Minibinder variants against PhoU

The target was the phosphate-specific transport system accessory protein PhoU from Halanaerobiales.

Target sequence: MRKSFEHQLEDLNQDLLKLGSMVEERIHKAITALKNKNDELAQQVVENDDEIDDYQMEIEQECINLTALQQPVAKDLRRINMVSKMATDLERIADLAQNIAEIALELSASDYVKPLVDLPKMGEIAQEMIHDALDAFVNSNADKAKEVAQRDSKINDLDEQILRELLTYMVEDPKTVQQSNDLIFVSRYLERIGDHVTNICEDIVYIITAERVSY

Starting binder sequence: MDKEEYLELLERFLERFKEIVDSGFDIEDFEALVDEEKEELKENPGDFKSVAKALQPRFKKFNTEDRENAEYARRVLRALIKLIEERIEEEKQ

Computed backbone of the complex, before any changes:
Amino acid sequence: MRKSFEHQLEDLNQDLLKLGSMVEERIHKAITALKNKNDELAQQVVENDDEIDDYQMEIEQECINLTALQQPVAKDLRRINMVSKMATDLERIADLAQNIAEIALELSASDYVKPLVDLPKMGEIAQEMIHDALDAFVNSNADKAKEVAQRDSKINDLDEQILRELLTYMVEDPKTVQQSNDLIFVSRYLERIGDHVTNICEDIVYIITAERVSY
Amino acid sequence: MDKEEYLELLERFLERFKEIVDSGFDIEDFEALVDEEKEELKENPGDFKSVAKALQPRFKKFNTEDRENAEYARRVLRALIKLIEERIEEEKQ
């Protein structure tokens, strides 16, 4: 028996939420592995790269099928197109989390130049932003999506602070150069994760309001 | 290298890094600077040789067609410029 179009749209929403949950968990594992020097956890993130890619492609195919078979219009077409776009951003976030895990593997045998406090904090903010963005998506809450996007400034402020601190270590002590450079790029990956969540928030606002084309 | 020579080297680094930032960050100009600074930094091994050398491969990997990567490289280089300015002030005291 064929599902109604409304059931298929709801299934699509739930598939996006599941992908988001997988990506949140991946960030959590990557940052935990970095903080705790846990090679086994870092290796799990690196080895499971295809799982999120495959699921993102399944969501993309579902979007194509719904468009082709149901010929949606207006807000339903916006939703399907934006879910496809959001799934792409989520997969790119997962790639960035994998890059963090790869650095965690490289650094696990070394003592850190300083205790890692701000990098895990950036990771927590990014995870909360993903969770709250997708909650705003399910509840059609444009104001919440806008509020979540504004939290990216906290990630950017931490990235700026970390950059200055690590460059100072690199300049003052040549022994710290390799590790500090690697941690600068962890910070950049987290800043890029924040940027992708901001894109997701913009897509959610567009689904709800049809506003973003004042470009 | 005596203090006056080191200070002149720092001021040349500063001016060159500022030119790269002001021109919108051309990766080939940065690579040329790193190659030049490698030779001079052999005589005064230090912090800025190691930093520029470590940064170069990552900047090169970040494809110059990506505007966000160019903007990030400029932000990193501005932070380095400030560190050089601070070192110059310390050497003058």

All structures were models, and each gain, loss or preservation of binding was computed rather than measured.

1. G46L was made in the starting design, the first parent, at a loop glycine that had no stable contact with the target. Predicted binding was much weaker, and the substitution was discarded. The variant could not be placed reliably on PhoU. Glycine allows backbone angles that other residues resist, so leucine may have strained the loop.

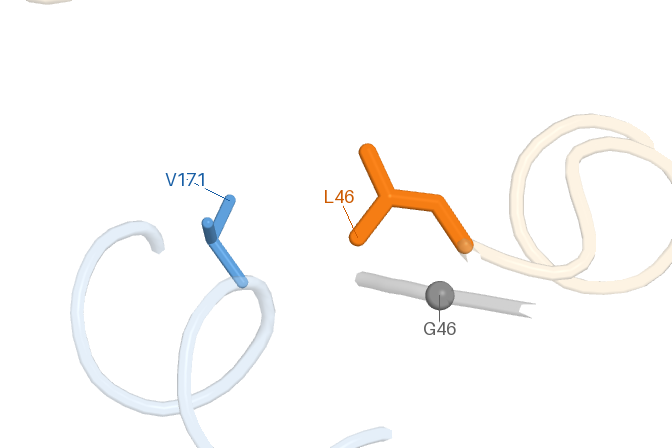
G46L near target Val171, with the variant laid onto the parent's pose; in close-ups the old side chain is gray, the new one orange and target residues blue. These views use one predicted model apiece and draw its polar contacts as dashes; the description keeps to bonds found in a majority of the models.

2. D47G and F62M were introduced together. The binder's loop residue Asp47 had rested against target Val171, and Phe62 in helix 3 against target Phe185 and Arg188. Predicted affinity increased, and this variant became the parent. Gly47 made no consistent contact, Met62 kept only Phe185, and binder Glu68 lost its salt bridge to target Arg192. These losses did not explain the gain, and neither substitution could be credited alone.

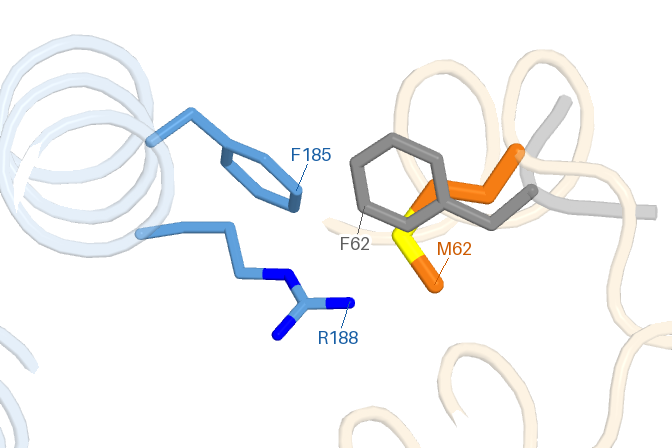
F62M with target Phe185 and Arg188.

3. R58F and Y72W placed a larger ring or a new one on each of two binder helices. Arg58 in helix 3 had formed salt bridges with target Glu106 and Asp182 and lain against Phe185, while Tyr72 in helix 4 had contacted Phe185 and Arg188. Predicted binding was essentially unchanged, and the parent was kept. The binder shifted, setting Phe58 against target Asn181, Ile184 and Phe185, and Trp72 against Ile184, Phe185 and Arg188. Binder Tyr6 reached target Met170, Val171 and Asp173, but binder Phe48 and Val51 left that patch. New packing may have offset the lost interactions.

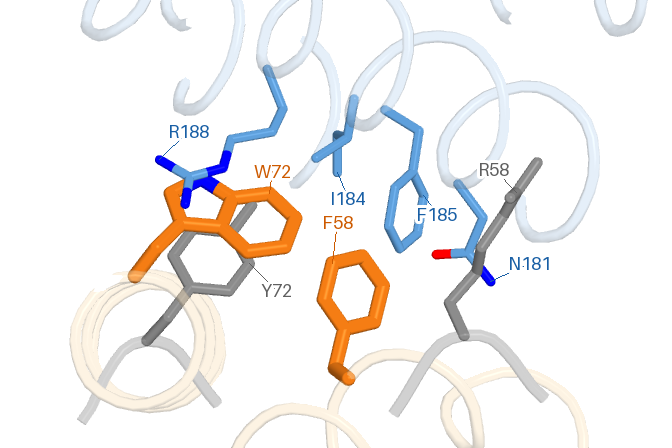
R58F and Y72W with target Asn181, Ile184, Phe185 and Arg188, with the old binder laid onto the new pose.

4. A54F and F59I both altered binder helix 3, where Ala54 had made a backbone hydrogen bond to target Asn181 and Phe59 had leaned on target Phe185. The pair was expected to reduce affinity sharply and was dropped. No dependable binding mode emerged. A ring may not have fitted where alanine sat so close to the target, or isoleucine may have been a poor replacement for the aromatic contact.

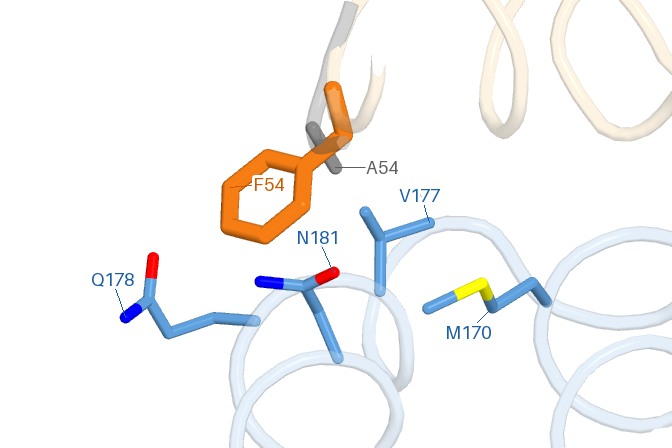
A54F with target Met170, Val177, Gln178 and Asn181.

5. E86W and R87Q replaced neighbouring charged residues in binder helix 4. Glu86 had formed a salt bridge with target Arg164, and Arg87 had only grazed target Val171. Predicted affinity fell steeply, so the parent stayed. The variant's position on the target was uncertain. Trading the salt bridge for a bulky, uncharged ring was a plausible cause, although R87Q may have contributed.

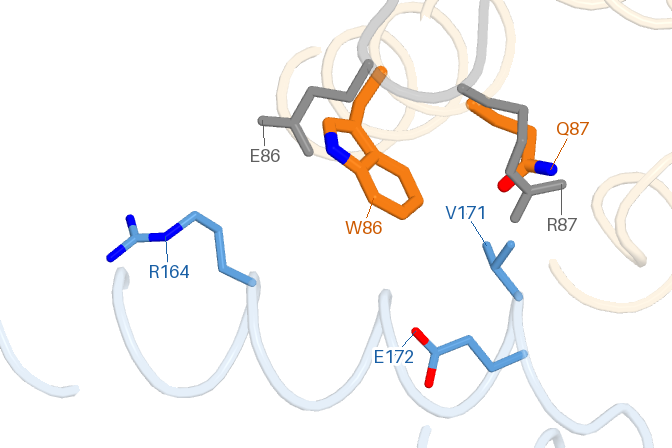
E86W and R87Q with target Arg164, Val171 and Glu172.

6. G46M and N69E changed the binder's loop glycine, now just within reach of target Val171, and Asn69 in helix 4, which had hydrogen-bonded to target Arg188. Predicted binding was weaker, and neither was retained. Met46 settled against Val171 and Glu69 formed a salt bridge with Arg188, but binder Val76 and Leu80 both lost target Leu167. The new peripheral contacts may not have compensated for looser hydrophobic packing, or the loop may again have suffered without its glycine.

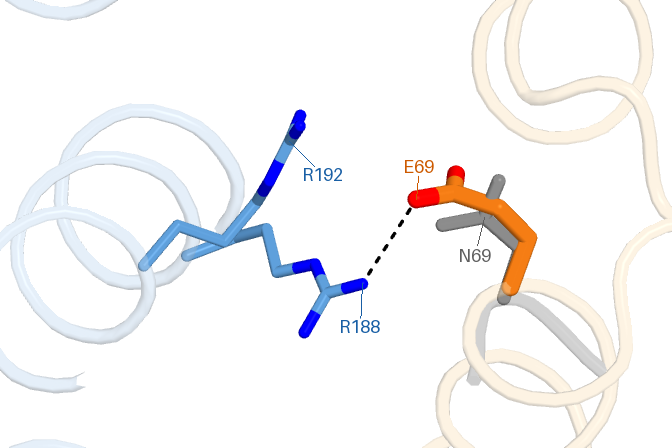
N69E with target Arg188 and Arg192.

7. R58K and K82D came next. Binder Arg58 had paired with target Glu106 and Asp182 beside Phe185, whereas Lys82 in helix 4 had no lasting contact. Predicted affinity held about level, and the parent was unchanged. Lys58 kept the Asp182 salt bridge and lay against Asn181 and Phe185, Asp82 brushed target Arg164, and binder Val76 lost target Leu167. Lysine's long chain and positive tip seemed to cover most of arginine's role, even without Glu106.

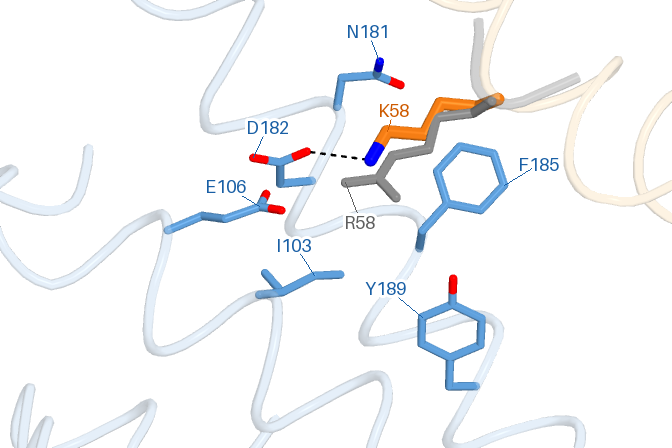
R58K with target Ile103, Glu106, Asn181, Asp182, Phe185 and Tyr189.

8. R58N and E68W replaced the same salt-bridging arginine and a helix 4 glutamate that had only skimmed target Arg188. Predicted affinity decreased, and the variant was set aside. Asn58 hydrogen-bonded to target Asn181 and still touched Phe185, Trp68 lay on Arg188, and binder Leu55 gained target Leu167. However, binder Phe59 and Tyr72 came away from Phe185, and Val76 from Leu167. Losing the salt bridges along with this packing probably outweighed the additions.

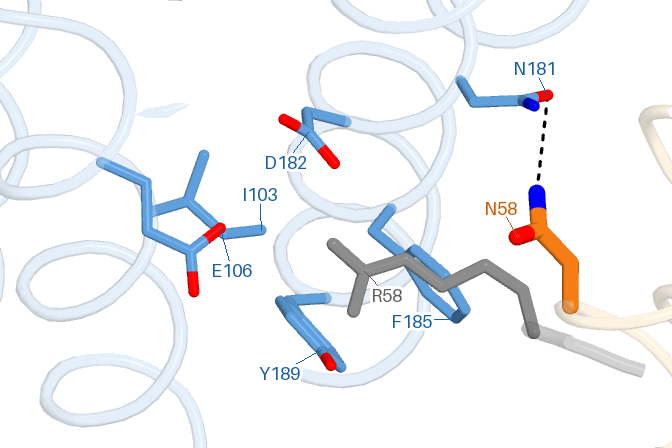
R58N with target Ile103, Glu106, Asn181, Asp182, Phe185 and Tyr189.

9. L83F enlarged a binder helix 4 residue that had nestled against target Arg164 and Leu167. This substitution was expected to reduce affinity greatly and was not adopted. Modelling gave no trustworthy arrangement of the complex. Both side chains are hydrophobic, so shape was the likely problem, with a rigid ring too large for the space that leucine filled.

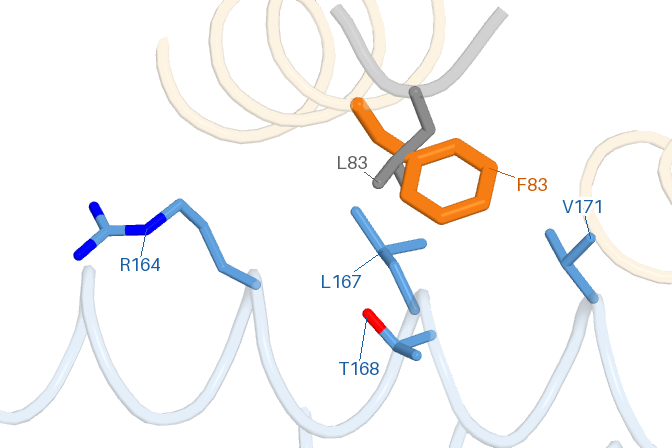
L83F with target Arg164, Leu167, Thr168 and Val171.

10. L80Q and K82F were combined in binder helix 4. Leu80 had contacted target Leu167, and Lys82 had made no persistent contact. The result was far weaker predicted binding, and the parent remained. The variant found no convincing position on PhoU. A polar amide would be a poor partner for Leu167, which made L80Q the likelier cause, though it was not tested alone.

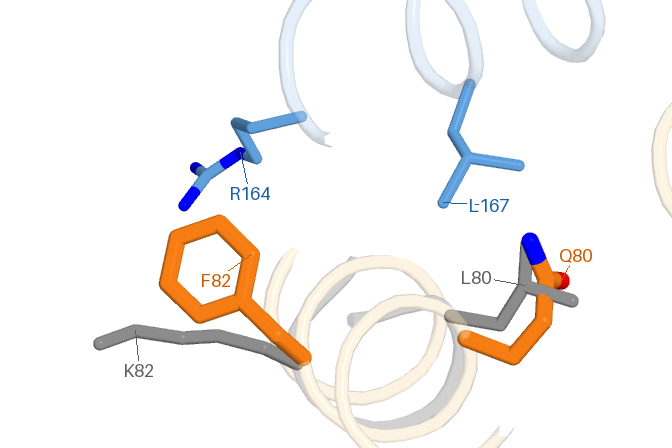
L80Q and K82F near target Arg164 and Leu167, with the variant laid onto the parent's pose.

11. V51T exchanged a methyl group for a hydroxyl in binder helix 3, where Val51 had sat against target Met170 and Val171. Predicted binding was stronger, and the variant became the new parent. Thr51 kept that packing and also hydrogen-bonded to the backbone of both residues. Threonine has nearly the shape of valine, so it probably satisfied exposed backbone groups without sacrificing the local fit. The gain came although binder Phe59 lost target Phe185, Val76 and Leu80 lost target Leu167, and Glu68 moved near the like-charged target Asp195.

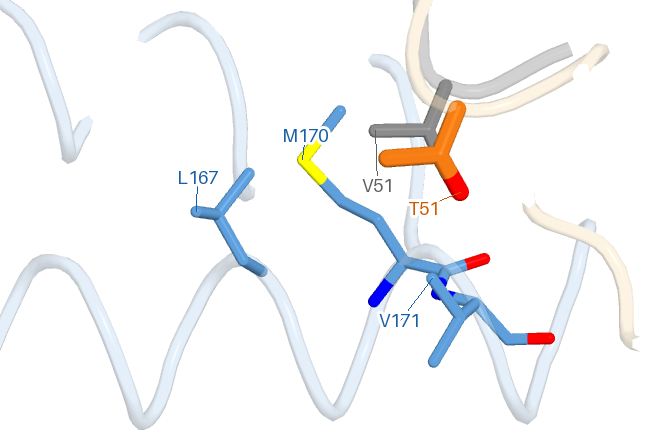
V51T with target Leu167, Met170 and Val171.

12. G47H and Y72G added a side chain in the binder's loop and removed one from helix 4. Gly47 had been in faint contact with target Val171, and Tyr72 had covered target Phe185 and Arg188. Predicted affinity decreased markedly, and both were rejected. His47 met target Val171 and Pro174, and binder Phe59 regained Phe185, but Gly72 scarcely reached Arg188 and binder Thr51 lost its hydrogen bond to Val171. Removing the ring probably left a gap and destabilized the helix, while histidine may have disturbed Thr51.

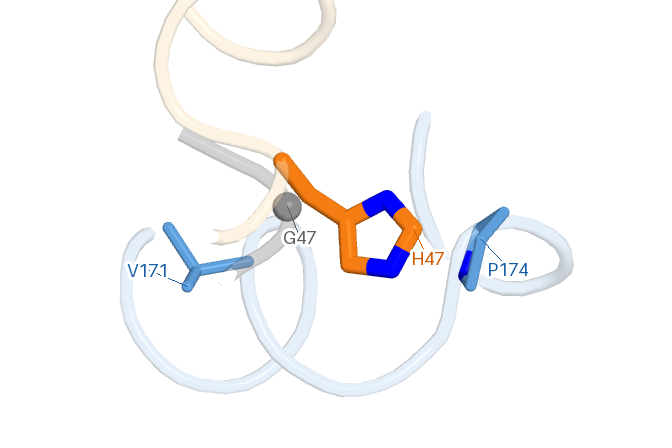
G47H with target Val171 and Pro174.

13. L55Y put a phenol ring in binder helix 3, where Leu55 had only lightly touched target Leu167 and Asn181. Predicted binding weakened greatly, and the parent was retained. Tyr55 lay against Asn181 and the binder shifted, costing Thr51 its backbone hydrogen bonds and its packing on target Val171. New contacts from binder Arg58, Leu80 and Arg87 to target Ile103, Leu167 and Glu172, respectively, did not compensate. The tyrosine may have been too long or too polar for this site.

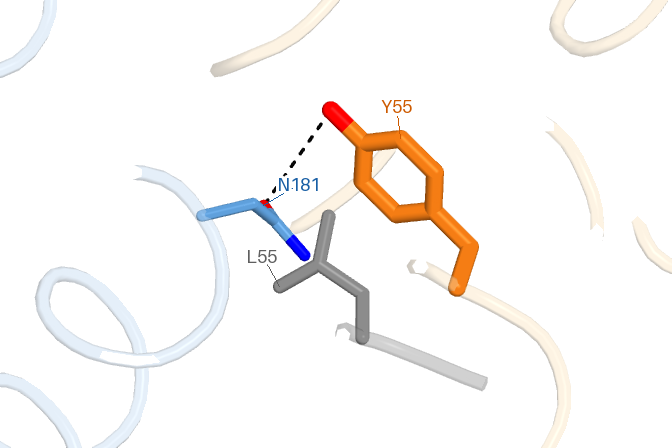
L55Y with target Asn181, with the old binder laid onto the new pose.

14. F48Y and E86Q were both chemically modest substitutions. Binder Phe48 in helix 3 had rested on target Val171, and Glu86 had paired with target Arg164. Together they were expected to reduce affinity severely, and they were not carried forward. No reliable complex was obtained. The added hydroxyl may have been unwelcome beside valine, and glutamine could not form the salt bridge. Variant 5 had also removed that charge, but likewise alongside another substitution.

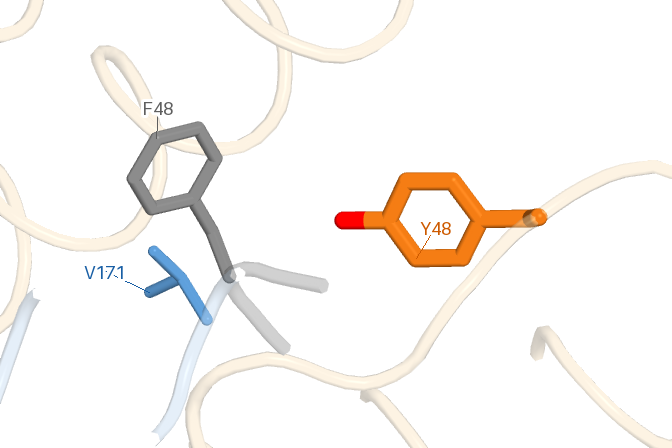
F48Y near target Val171, with the variant laid onto the parent's pose.

15. R58L was made alone, at the binder arginine that had bridged to target Glu106 and Asp182 and packed against Asp182 and Phe185. Predicted affinity dropped sharply, and the parent stood. Leu58 kept only Phe185 and the binder moved. Its Arg87 gained target Val171, but Phe48 lost that residue and Thr51 lost target Met170. Together with variants 3, 7 and 8, this suggested that a long cationic side chain helped hold the binder in place. The only uncharged replacement tolerated was phenylalanine, accompanied by Trp72 and in a different pose.

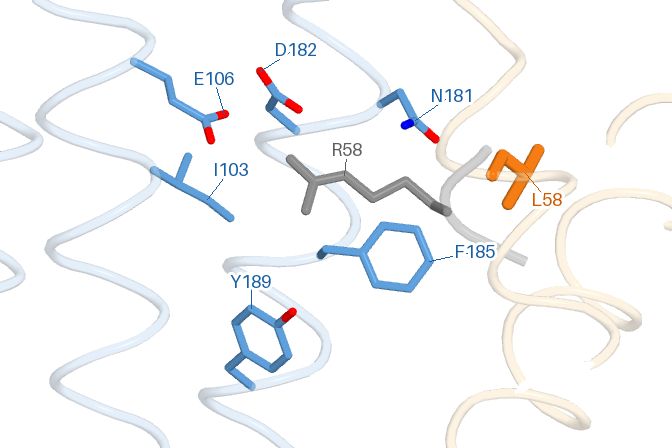
R58L with target Ile103, Glu106, Asn181, Asp182, Phe185 and Tyr189.

16. L55F and A79V enlarged a hydrophobic residue on each of binder helices 3 and 4. Leu55 had made marginal contact with target Leu167 and Asn181, and Ala79 had touched target Leu163. The pair was expected to enhance affinity and was carried forward. Phe55 fitted against target Leu167, Met170, Ile184 and Phe185, while Val79 spanned Leu163, Arg164 and Leu167. Binder Leu80 regained Leu167, and Glu68 was no longer close to target Asp195, although Ala54 lost its hydrogen bond to Asn181 and Leu83 its contact with Arg164. Better filling of the hydrophobic surface probably explained the gain, but the two contributions were not separated. The contrast with variant 13 suggested that tyrosine's hydroxyl, rather than its ring, had been the obstacle.

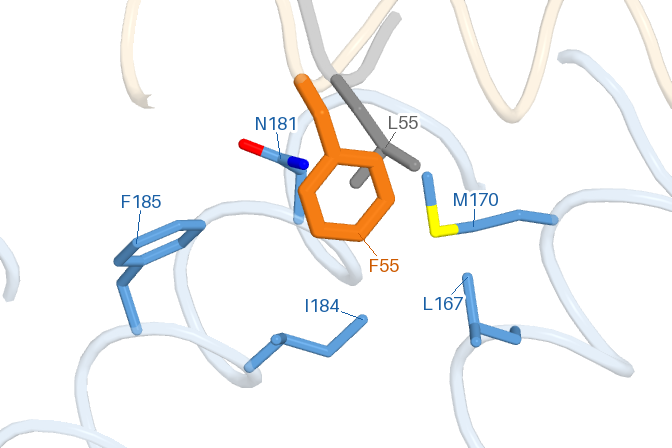
L55F with target Leu167, Met170, Asn181, Ile184 and Phe185.

Variant 16 was the best design overall, carrying D47G, V51T, L55F, F62M and A79V. Its interface was modelled with confidence, and its predicted binding was much stronger than that of the starting design.

Final binder sequence: MDKEEYLELLERFLERFKEIVDSGFDIEDFEALVDEEKEELKENPGGFKSTAKAFQPRFKKMNTEDRENAEYARRVLRVLIKLIEERIEEEKQ

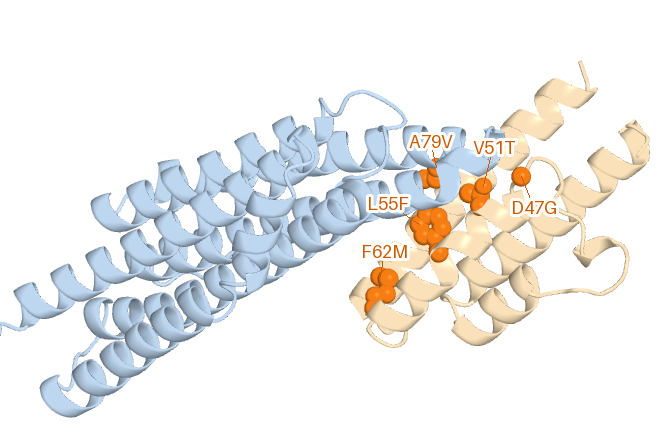
The final complex, with the target pale blue, the binder pale orange and side chains that differ from the start shown as orange spheres.

The predictions favored a binder whose helices 3 and 4 covered PhoU's hydrophobic surface with closely fitting side chains. Binder Phe55 lay among target Leu167, Met170, Ile184 and Phe185, while the aliphatic Val76, Val79, Leu80 and Leu83 lined target Leu163 and Leu167. Aromatic binder residues covered the ends of this surface, with Phe48 on Val171, and Phe59 and Tyr72 on Phe185. The clearest single gain came from threonine at position 51, which combined packing with hydrogen bonds to the backbone of target Met170 and Val171.

Around the rim, the models favored complementary charges: binder Arg58, or possibly lysine, facing target Asp182, Arg75 facing Asp159, and Glu86 facing Arg164. Position 75 was never varied. The predictions argued against leucine at binder positions 46 and 58, tyrosine at 55 and phenylalanine at 83. Less certainly, because the substitutions came in pairs, they also disfavored bulk at 47 and 54, added polarity at 48 and 80, and loss of the ring at 72 or the charge at 86.